A phenylalanine on a helix of the target, a bacterial ATP-dependent Zn protease, was the landmark of the site addressed by this antibody Fv. The site also took in strands and polar loops. All structures and binding effects described here were computed, and however reasonable they seem, none was measured.

Target sequence: MESAPRLKAEIWVKGLIRRCEVEGVTAMVVRRGDATSGTVLVKVNTLDGKARVYSPTRDGDGALIWMSAGEARPEAEADAYIEKQRKFDPDLWVVEIEDRAGRHFLLEPVN

Starting design: VH: EVTLKESGPALVKPTQTLTLTCTFSGFSLSLDYADAGWIRQPPGKALEWLANINNNDKKYYNPSLKNRLTISKDTSKNQVVLTMTNMDPVDTATYYCARIEVGFFSVWGQGTMVTVSS VL: DIQMTQSPSSLSASVGDRVTITCLASEDLGDFLAWYQQKPGKAPKLLIYAASTLESGVPSRFSGSGSGTDYTLTISSLQPEDFATYYCQQYLTPLATFGGGTKVEIK

Predicted starting complex, target first:
């Protein structure tokens, strides 16, 4: 089975932001990464002082999935995690979604 | 089912260079976020992380061994390769490769014992 | 460099006992911590990731707890197959670090 070509990271990010816009949800690029191949972290700000960060990975069948470190945490802690990741991978994108319900708008399964 | 298999020499002489190969089955290393790493364990001792290779061919090495290690992917062979220079008897260990998810080691190979002896 | 201190280094316990293993990190991990089980002569096996999430197929008697710098693995009722060495590992950074291990032995 051949895998489909990966979308450029910039195009993928624009698609996510568009999905949020269709639902009237604010989303923004808070850190621009490498336009072609940068990994994307998705921060969901629940507007109550908390946020959750989603990181991409693969399941056992090779399908893209998203993982987080559990429930929403104080936003300062989520931001500290993101800054630590950017230190080791300066090509990262960070997209922030602001939604009280904590929706992430990702099309792939979330663990 | 994802499986990993380490291959390489069982015996290496001091000062020689060790090359270990990890072959993935049931999972393609050409996928984005198809990350891998190497860990070793001297007999009767704790696990020691060696190297990771992650998204976009970014590579990370144990700082205490940094000058001795090289990790690479050969996606055409579905393999990850570790090279370790200037082997010493203290490097005698079981060497494992593992699949990485977000930073933890989700699937491990069975390991290969490498003895460094004159 | 994030240091992981695991305690105790070994313990003896009987089948049915509640066993608690501790992992202390040199800085706040934000729950980016995993636990592994290793039986003699075998490769490690992932038990828990994200501090408290059980890997598929892991018995419910295993649980992970803690936050910040202090994390705990608990086996609520020790079974014969649980006699093994357990390791914690931080993955807050790509420079992974393991604890020193805890050997759980039959009493």
């Amino acid at each position: 089975m051949e895998s489909a070509p990966r979308l450029k990271a910039e195009i993928w990010v624009k698609g996510l932001i568009r999905r949020c816009e269709v639902e009237g949800v604010t989303a923004m690029v808070v850190r621009r990464g490498d336009a072609t191949s940068g990994t994307v972290l998705v921060k969901v700000n629940t507007l109550d002082g908390k946020a959750r960060v989603y990181s991409p990975t693969r399941d056992g069948d090779g399908a893209l999935i998203w993982m987080s470190a559990g429930e929403a945490r104080p936003e300062a802690e989520a931001d500290a995690y993101i800054e630590k990741q950017r230190k080791f991978d300066p090509d990262l994108w960070v997209v922030e979604i602001e939604d009280r319900a904590g929706r992430h708008f990702l099309l792939e399964p979330v663990n | 089912e994802v499986t990993l298999k380490e291959s390489g020499p069982a015996l290496v002489k001091p000062t020689q260079t060790l090359t270990l190969t990890c072959t993935f089955s049931g999972f393609s290393l050409s996928l984005d976020y198809a990350d891998a790493g190497w860990i070793r364990q001297p007999p009767g001792k704790a696990l020691e992380w060696l190297a990771n290779i992650n998204n976009n061919d970014k590579k990370y090495y144990n700082p205490s061994l940094k000058n001795r290690l090289t990790i690479s992917k050969d996606t055409s062979k579905n393999q990850v390769v570790l090279t370790m220079t200037n082997m010493d008897p203290v490097d005698t260990a079981t060497y494992y490769c593992a699949r990485i998810e977000v930073g933890f080691f989700s699937v491990w190979g069975q390991g290969t014992m490498v003895t460094v002896s004159s | 460099d994030i240091q992981m201190t695991q305690s105790p280094s070994s313990l003896s316990a009987s089948v049915g006992d509640r066993v608690t293993i501790t992992c202390l990190a040199s800085e706040d991990l934000g729950d980016f911590l995993a636990w592994y089980q290793q039986k003699p002569g075998k490769a490690p096996k992932l038990l828990i990731y994200a501090a408290s999430t059980l890997e598929s197929g892991v018995p419910s008697r295993f649980s992970g707890s803690g936050s910040g710098t202090d994390y705990t693995l608990t086996i609520s009722s020790l079974q014969p197959e649980d006699f093994a060495t357990y390791y914690c590992q931080q993955y807050l950074t790509p420079l992974a670090t393991f604890g020193g291990g805890t050997k759980v032995e039959i009493k």

Residues are numbered sequentially along each chain. Each mutant was compared with the baseline, the best design up to that point, which was initially the starting design.

Heavy-chain N56W with R99I greatly reduced predicted binding. Asn56 in CDR-H2 had hydrogen-bonded to the side chain and backbone of target Ser37, and Arg99 in CDR-H3 to the backbone of target Arg58 and Asp59. Isoleucine has no side-chain donor and tryptophan may have been too bulky, but the mutant could not be placed reliably.

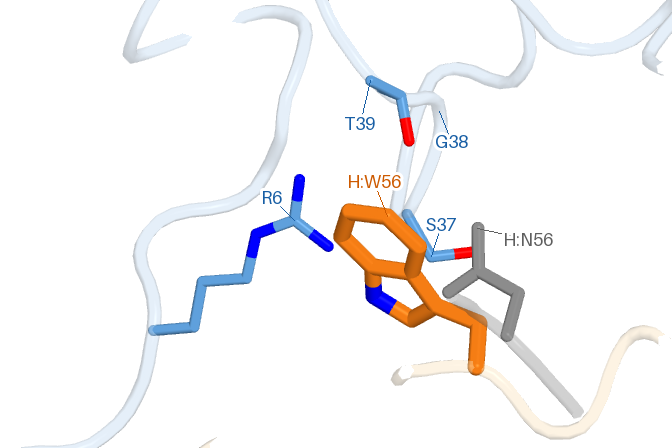
Heavy-chain N56W is overlaid on the baseline pose, with the old side chain gray, the new one orange, and target Arg6, Ser37, Gly38 and Thr39 blue. These views use one predicted model apiece and draw its polar contacts as dashes; the description keeps to bonds found in a majority of the models.

Predicted affinity fell sharply with heavy-chain V102T and light-chain F32V. Val102 in CDR-H3 had rested against target Thr57 and Met67, and Phe32 in CDR-L1 against target Ala69 and Tyr81. No dependable pose emerged, though a more polar residue at the first position and a smaller one at the second could each have weakened nonpolar packing.

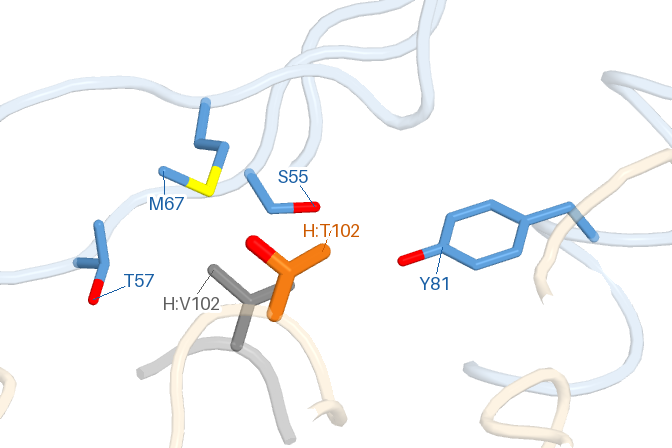
Heavy-chain V102T is shown with target Ser55, Thr57, Met67 and Tyr81.

Heavy-chain L31E plus light-chain L95W was predicted to diminish binding severely. Leu31 in CDR-H1 had only grazed target Arg58 and Gly62, while Leu95 in CDR-L3 lay against the helix phenylalanine, target Phe88. Tryptophan may have crowded that ring, although the mutant's contacts were uncertain.

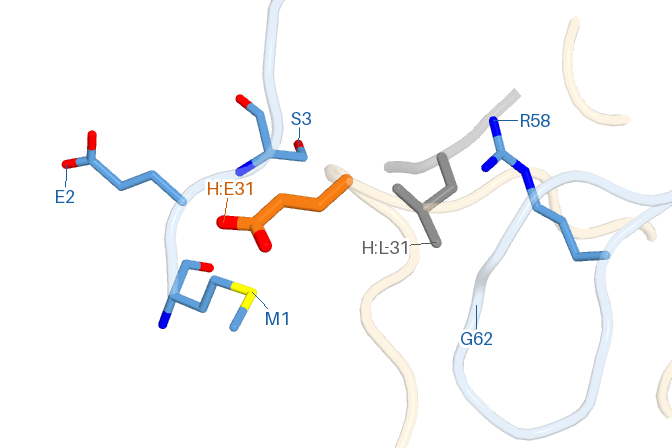
Heavy-chain L31E is overlaid on the baseline pose near target Arg58 and Gly62.

With heavy-chain D32E and light-chain F32L, predicted binding was much reduced. Asp32 in CDR-H1 had touched target Arg6 and bonded through its own backbone to target Arg58. The complex was not modelled with confidence, but leucine, like valine earlier, removed the aromatic ring beside target Tyr81, a possible shared cause.

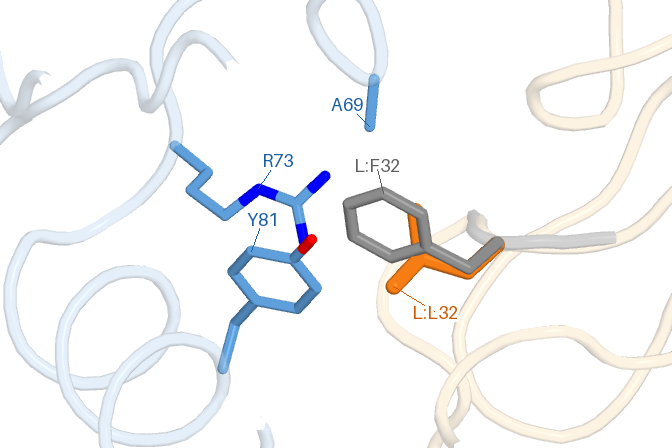
Light-chain F32L is overlaid on the baseline pose beside target Ala69, Arg73 and Tyr81.

Combining heavy-chain N56S with light-chain E27I made predicted affinity fall steeply. Glu27 in CDR-L1 had formed a salt bridge with target Lys84, which isoleucine cannot do, and serine may have been too short to reproduce the bonds from Asn56 to target Ser37. There was no trustworthy pose to check this against.

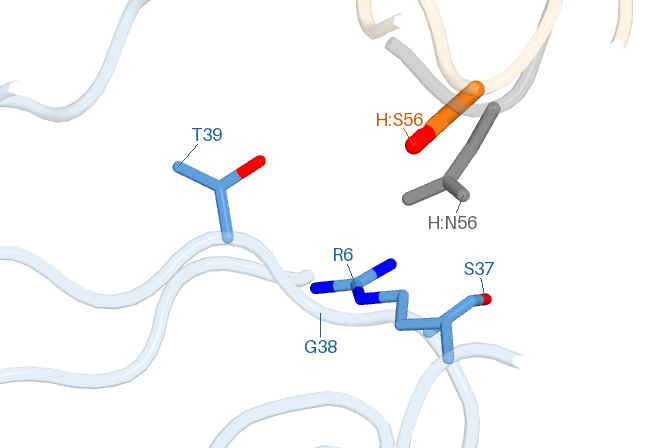
Heavy-chain N56S is overlaid on the baseline pose near target Ser37, Gly38 and Thr39.

The heavy-chain pair F27Q and R99E strongly reduced predicted binding. Phe27 in CDR-H1 had lain against target Arg58 and Gly62. The new arrangement was unresolved, but glutamate at 99 could not donate arginine's hydrogen bonds and might have been repelled by target Asp59.

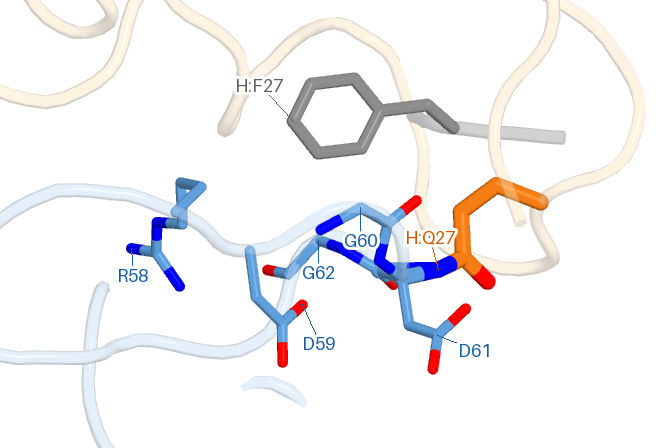
Heavy-chain F27Q appears with the target stretch from Arg58 to Gly62.

Heavy-chain V102S and F104Q together were predicted to diminish binding greatly. Both original CDR-H3 residues had contacted target Met67. Polar replacements probably made poor partners for its hydrophobic side chain, though the model settled on no convincing pose.

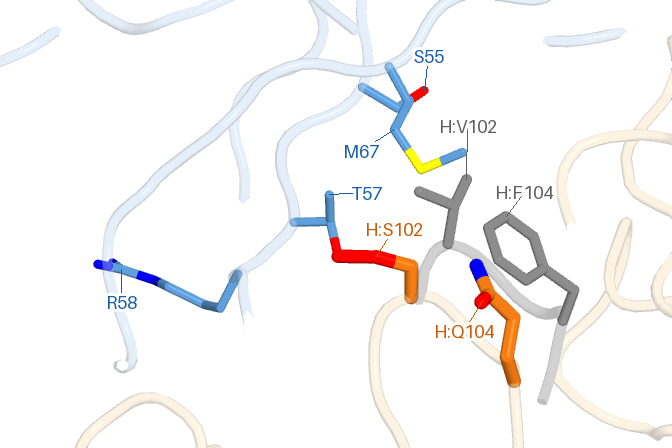
Heavy-chain V102S and F104Q are shown with target Ser55, Thr57, Arg58 and Met67.

For heavy-chain R99Y with light-chain E27L, predicted affinity fell a long way. The mutant gave up both the arginine that bonded to the target backbone and the charge that paired with target Lys84. Either loss could have mattered, and its placement on the target remained doubtful.

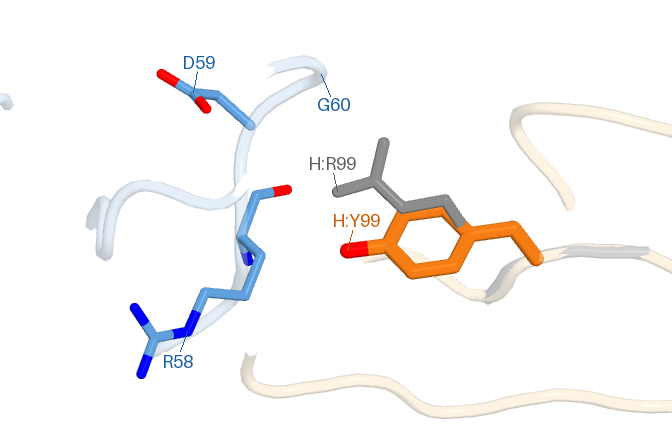
Heavy-chain R99Y is overlaid on the baseline pose by target Arg58, Asp59 and Gly60.

Heavy-chain N56I and light-chain P94F left predicted binding heavily reduced. Isoleucine lacks the amide that had bonded to target Ser37, and replacing Pro94, which sat against target Phe88, may have reshaped CDR-L3. The new contacts could not be assigned reliably.

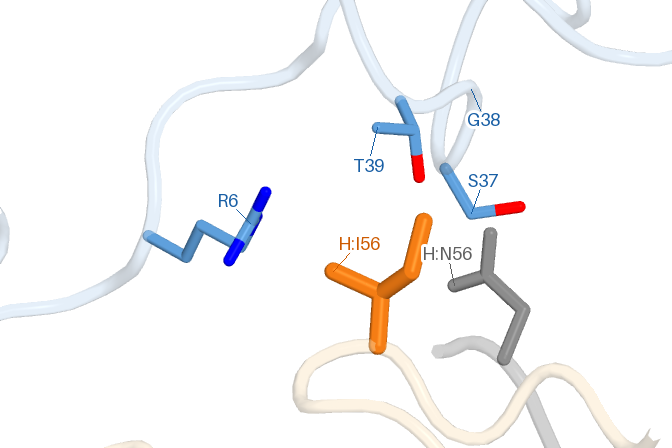
Heavy-chain N56I appears with target Arg6, Ser37, Gly38 and Thr39.

Heavy-chain Y33F with light-chain G30Q greatly improved predicted binding, and this mutant became the baseline. Phe33 in CDR-H1 kept the tyrosine's contacts with target Thr39, Pro56, Thr57 and Leu64. In CDR-L1, Gly30 had scarcely reached target Ala69 and Arg73. Gln30 lay against target Arg73 and Glu77, bonding through its backbone to the former and through its side chain to the backbone of the latter. Heavy-chain Arg99 also gained contact with target Arg58. The wider light-chain footprint was a plausible cause, but neither mutation was tested alone.

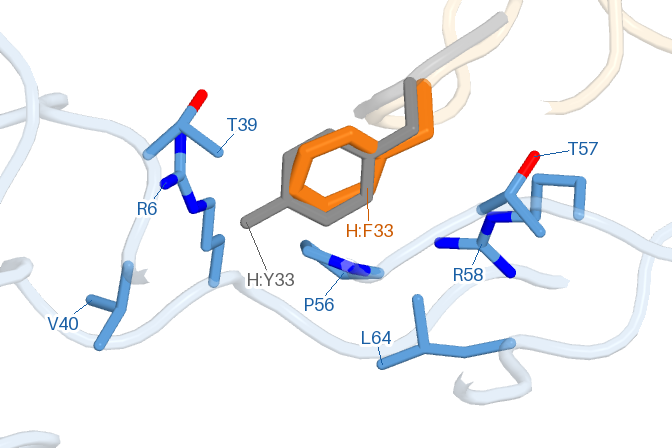
Heavy-chain Y33F is shown among target Thr39, Pro56, Thr57 and Leu64.

Predicted affinity fell sharply with heavy-chain N55T and light-chain Y49R. Asn55 in CDR-H2 had hydrogen-bonded to target Thr39, whereas threonine merely brushed target Arg6. At framework position 49, arginine kept the tyrosine's contact with target Met67 but put a charge beside a nonpolar side chain. CDR-H1 also lost packing against target Arg6 and Arg58, so the cost may have had several sources.

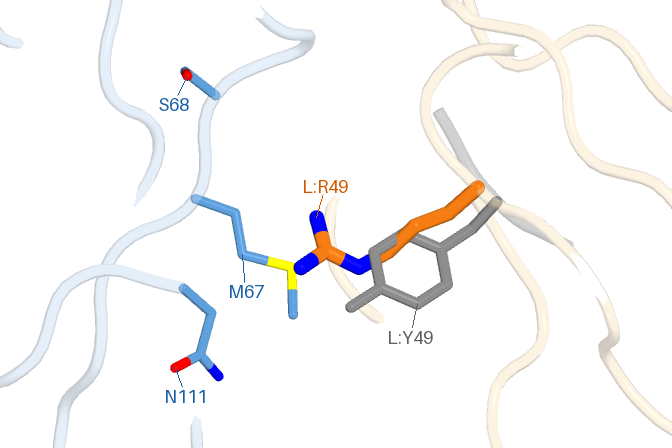
Light-chain Y49R appears with target Met67, Ser68 and Asn111.

Heavy-chain F33Q plus light-chain D31L was predicted to diminish binding. Gln33 touched target Arg58 and left the patch around target Pro56 and Leu64 that the ring had covered. Leu31 in CDR-L1 barely met the target, where Asp31 had made a salt bridge with Arg73. Both nonpolar cover and charge pairing may therefore have been missed.

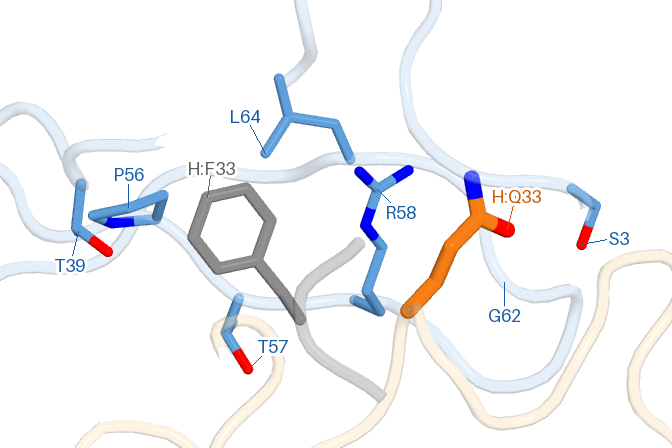
Heavy-chain F33Q is shown with target Thr39, Pro56, Arg58 and Leu64.

With heavy-chain Y60F and light-chain P94M, predicted binding was greatly reduced. Both new side chains still met target Phe88, but position 60 in CDR-H2 lost the hydroxyl that had bonded to that residue's backbone. Heavy-chain Val102 also lost a backbone hydrogen bond to target Thr57, and light-chain Thr93 its contact with target Lys84. Simply touching the target ring was apparently insufficient without the hydroxyl, proline's rigidity, or both.

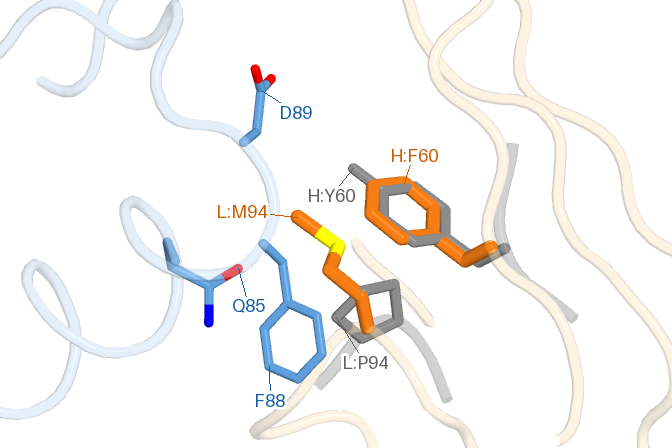
Heavy-chain Y60F and light-chain P94M are shown with target Gln85, Phe88 and Asp89.

Heavy-chain V102F and light-chain Q30M left predicted binding essentially unchanged, and neither was retained. Phe102 kept the valine's contacts and extended to target Ser55 and Ser68. Met30 exchanged the glutamine's hydrogen bonds for packing against target Ala80 and Tyr81. Both may have been tolerated, or a gain may have offset a loss.

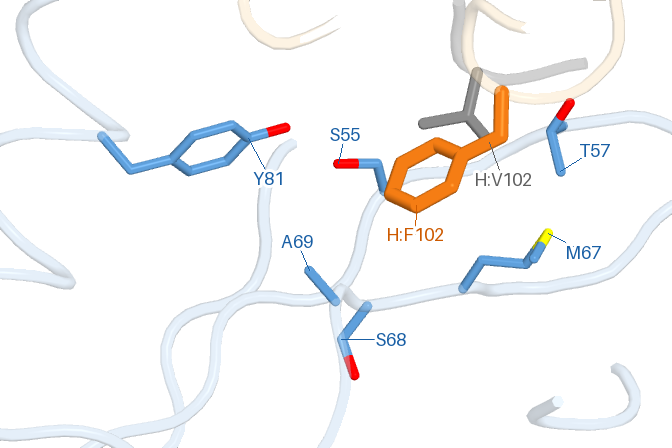
Heavy-chain V102F appears with target Ser55, Thr57, Met67 and Ser68.

Heavy-chain E101Q with light-chain L92Y was predicted to boost binding, and both mutations joined the baseline. Glu101 in CDR-H3 had sat against target Asp59, while neutral Gln101 bonded to the backbone of target Arg58, plausibly relieving repulsion between the acids. Tyr92 in CDR-L3 preserved the leucine's packing against target Tyr81 and Lys84 and its backbone bond to target Gln85, perhaps with a better fit. Some contacts elsewhere shifted, and the contributions could not be separated.

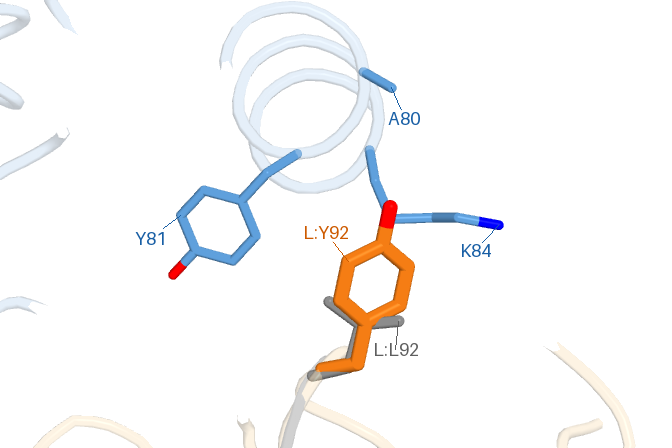
Light-chain L92Y is shown with target Ala80, Tyr81 and Lys84.

After light-chain Q30L and F32Y, predicted affinity was about level, so the baseline stood. Leu30 kept the backbone bond to target Arg73 and rested on target Glu77 and Tyr81, suggesting that glutamine's amide was dispensable. Tyr32 met target Ala69 and Tyr81 as phenylalanine had, consistent with either ring serving there.

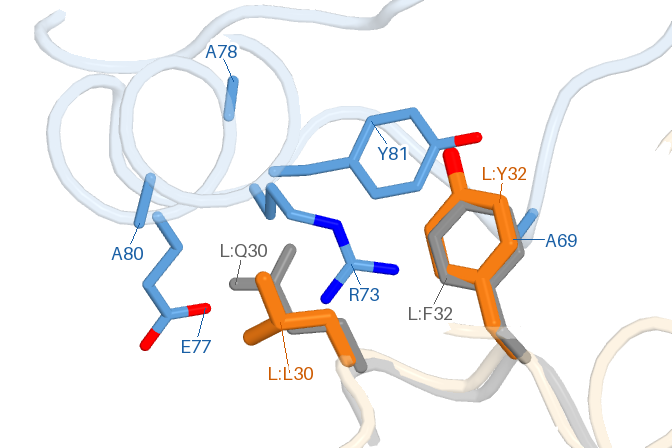
Light-chain Q30L and F32Y appear with target Ala69, Arg73, Glu77 and Tyr81.

Heavy-chain F33Y and Q101S made no clear difference to predicted binding and were not carried forward. Tyr33 kept the ring contacts and added a hydrogen bond to the backbone of target Val40. Ser101 lost the glutamine's bond to target Arg58 and hardly touched the surface. These effects may have cancelled, or both may have been small.

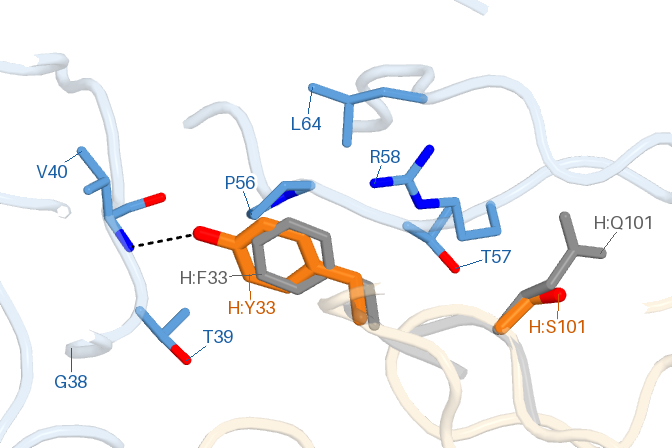
Heavy-chain F33Y and Q101S are shown with target Thr39, Val40, Pro56, Thr57 and Arg58.

The best design overall carried heavy-chain Y33F and E101Q with light-chain G30Q and L92Y. Its predicted binding was greatly improved over the start, and its interface was modelled with confidence.

Final design: VH: EVTLKESGPALVKPTQTLTLTCTFSGFSLSLDFADAGWIRQPPGKALEWLANINNNDKKYYNPSLKNRLTISKDTSKNQVVLTMTNMDPVDTATYYCARIQVGFFSVWGQGTMVTVSS VL: DIQMTQSPSSLSASVGDRVTITCLASEDLQDFLAWYQQKPGKAPKLLIYAASTLESGVPSRFSGSGSGTDYTLTISSLQPEDFATYYCQQYYTPLATFGGGTKVEIK

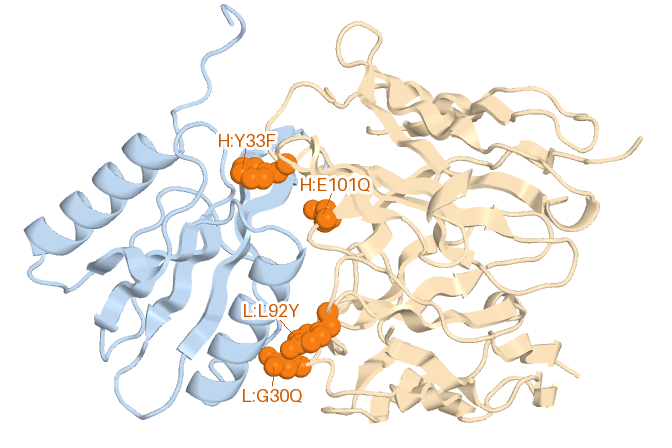
The whole final complex is shown with the target pale blue, the binder pale orange and the side chains that differ from the start as orange spheres.

Because mutations came in pairs, preferences at single positions remained inferences. Around target Phe88, the predictions favored heavy-chain Tyr60 with its hydroxyl, together with light-chain Pro94 and Leu95. They favored an aromatic ring at heavy-chain 33 over target Pro56 and Leu64, and another at light-chain 32 beside target Tyr81, where light-chain Tyr92 also fitted. Target Met67 was best served by nonpolar or aromatic residues at heavy-chain 102 and 104 and light-chain 49. At light-chain 30, designs with a side chain reaching the target helix fared well, whether glutamine, methionine or leucine.

Among polar contacts, the predictions favored heavy-chain Asn55 and Asn56 for target Thr39 and Ser37, and heavy-chain Arg99 with a neutral residue at 101 near target Arg58 and Asp59. The best design also paired light-chain Glu27 and Asp31 with target Lys84 and Arg73, and heavy-chain Lys58, which was never varied, with target Asp89 and Asp91. The predictions argued against placing acids near target Asp59, making the nonpolar contacts polar, or stripping out these salt bridges and the CDR-H2 hydrogen bonds.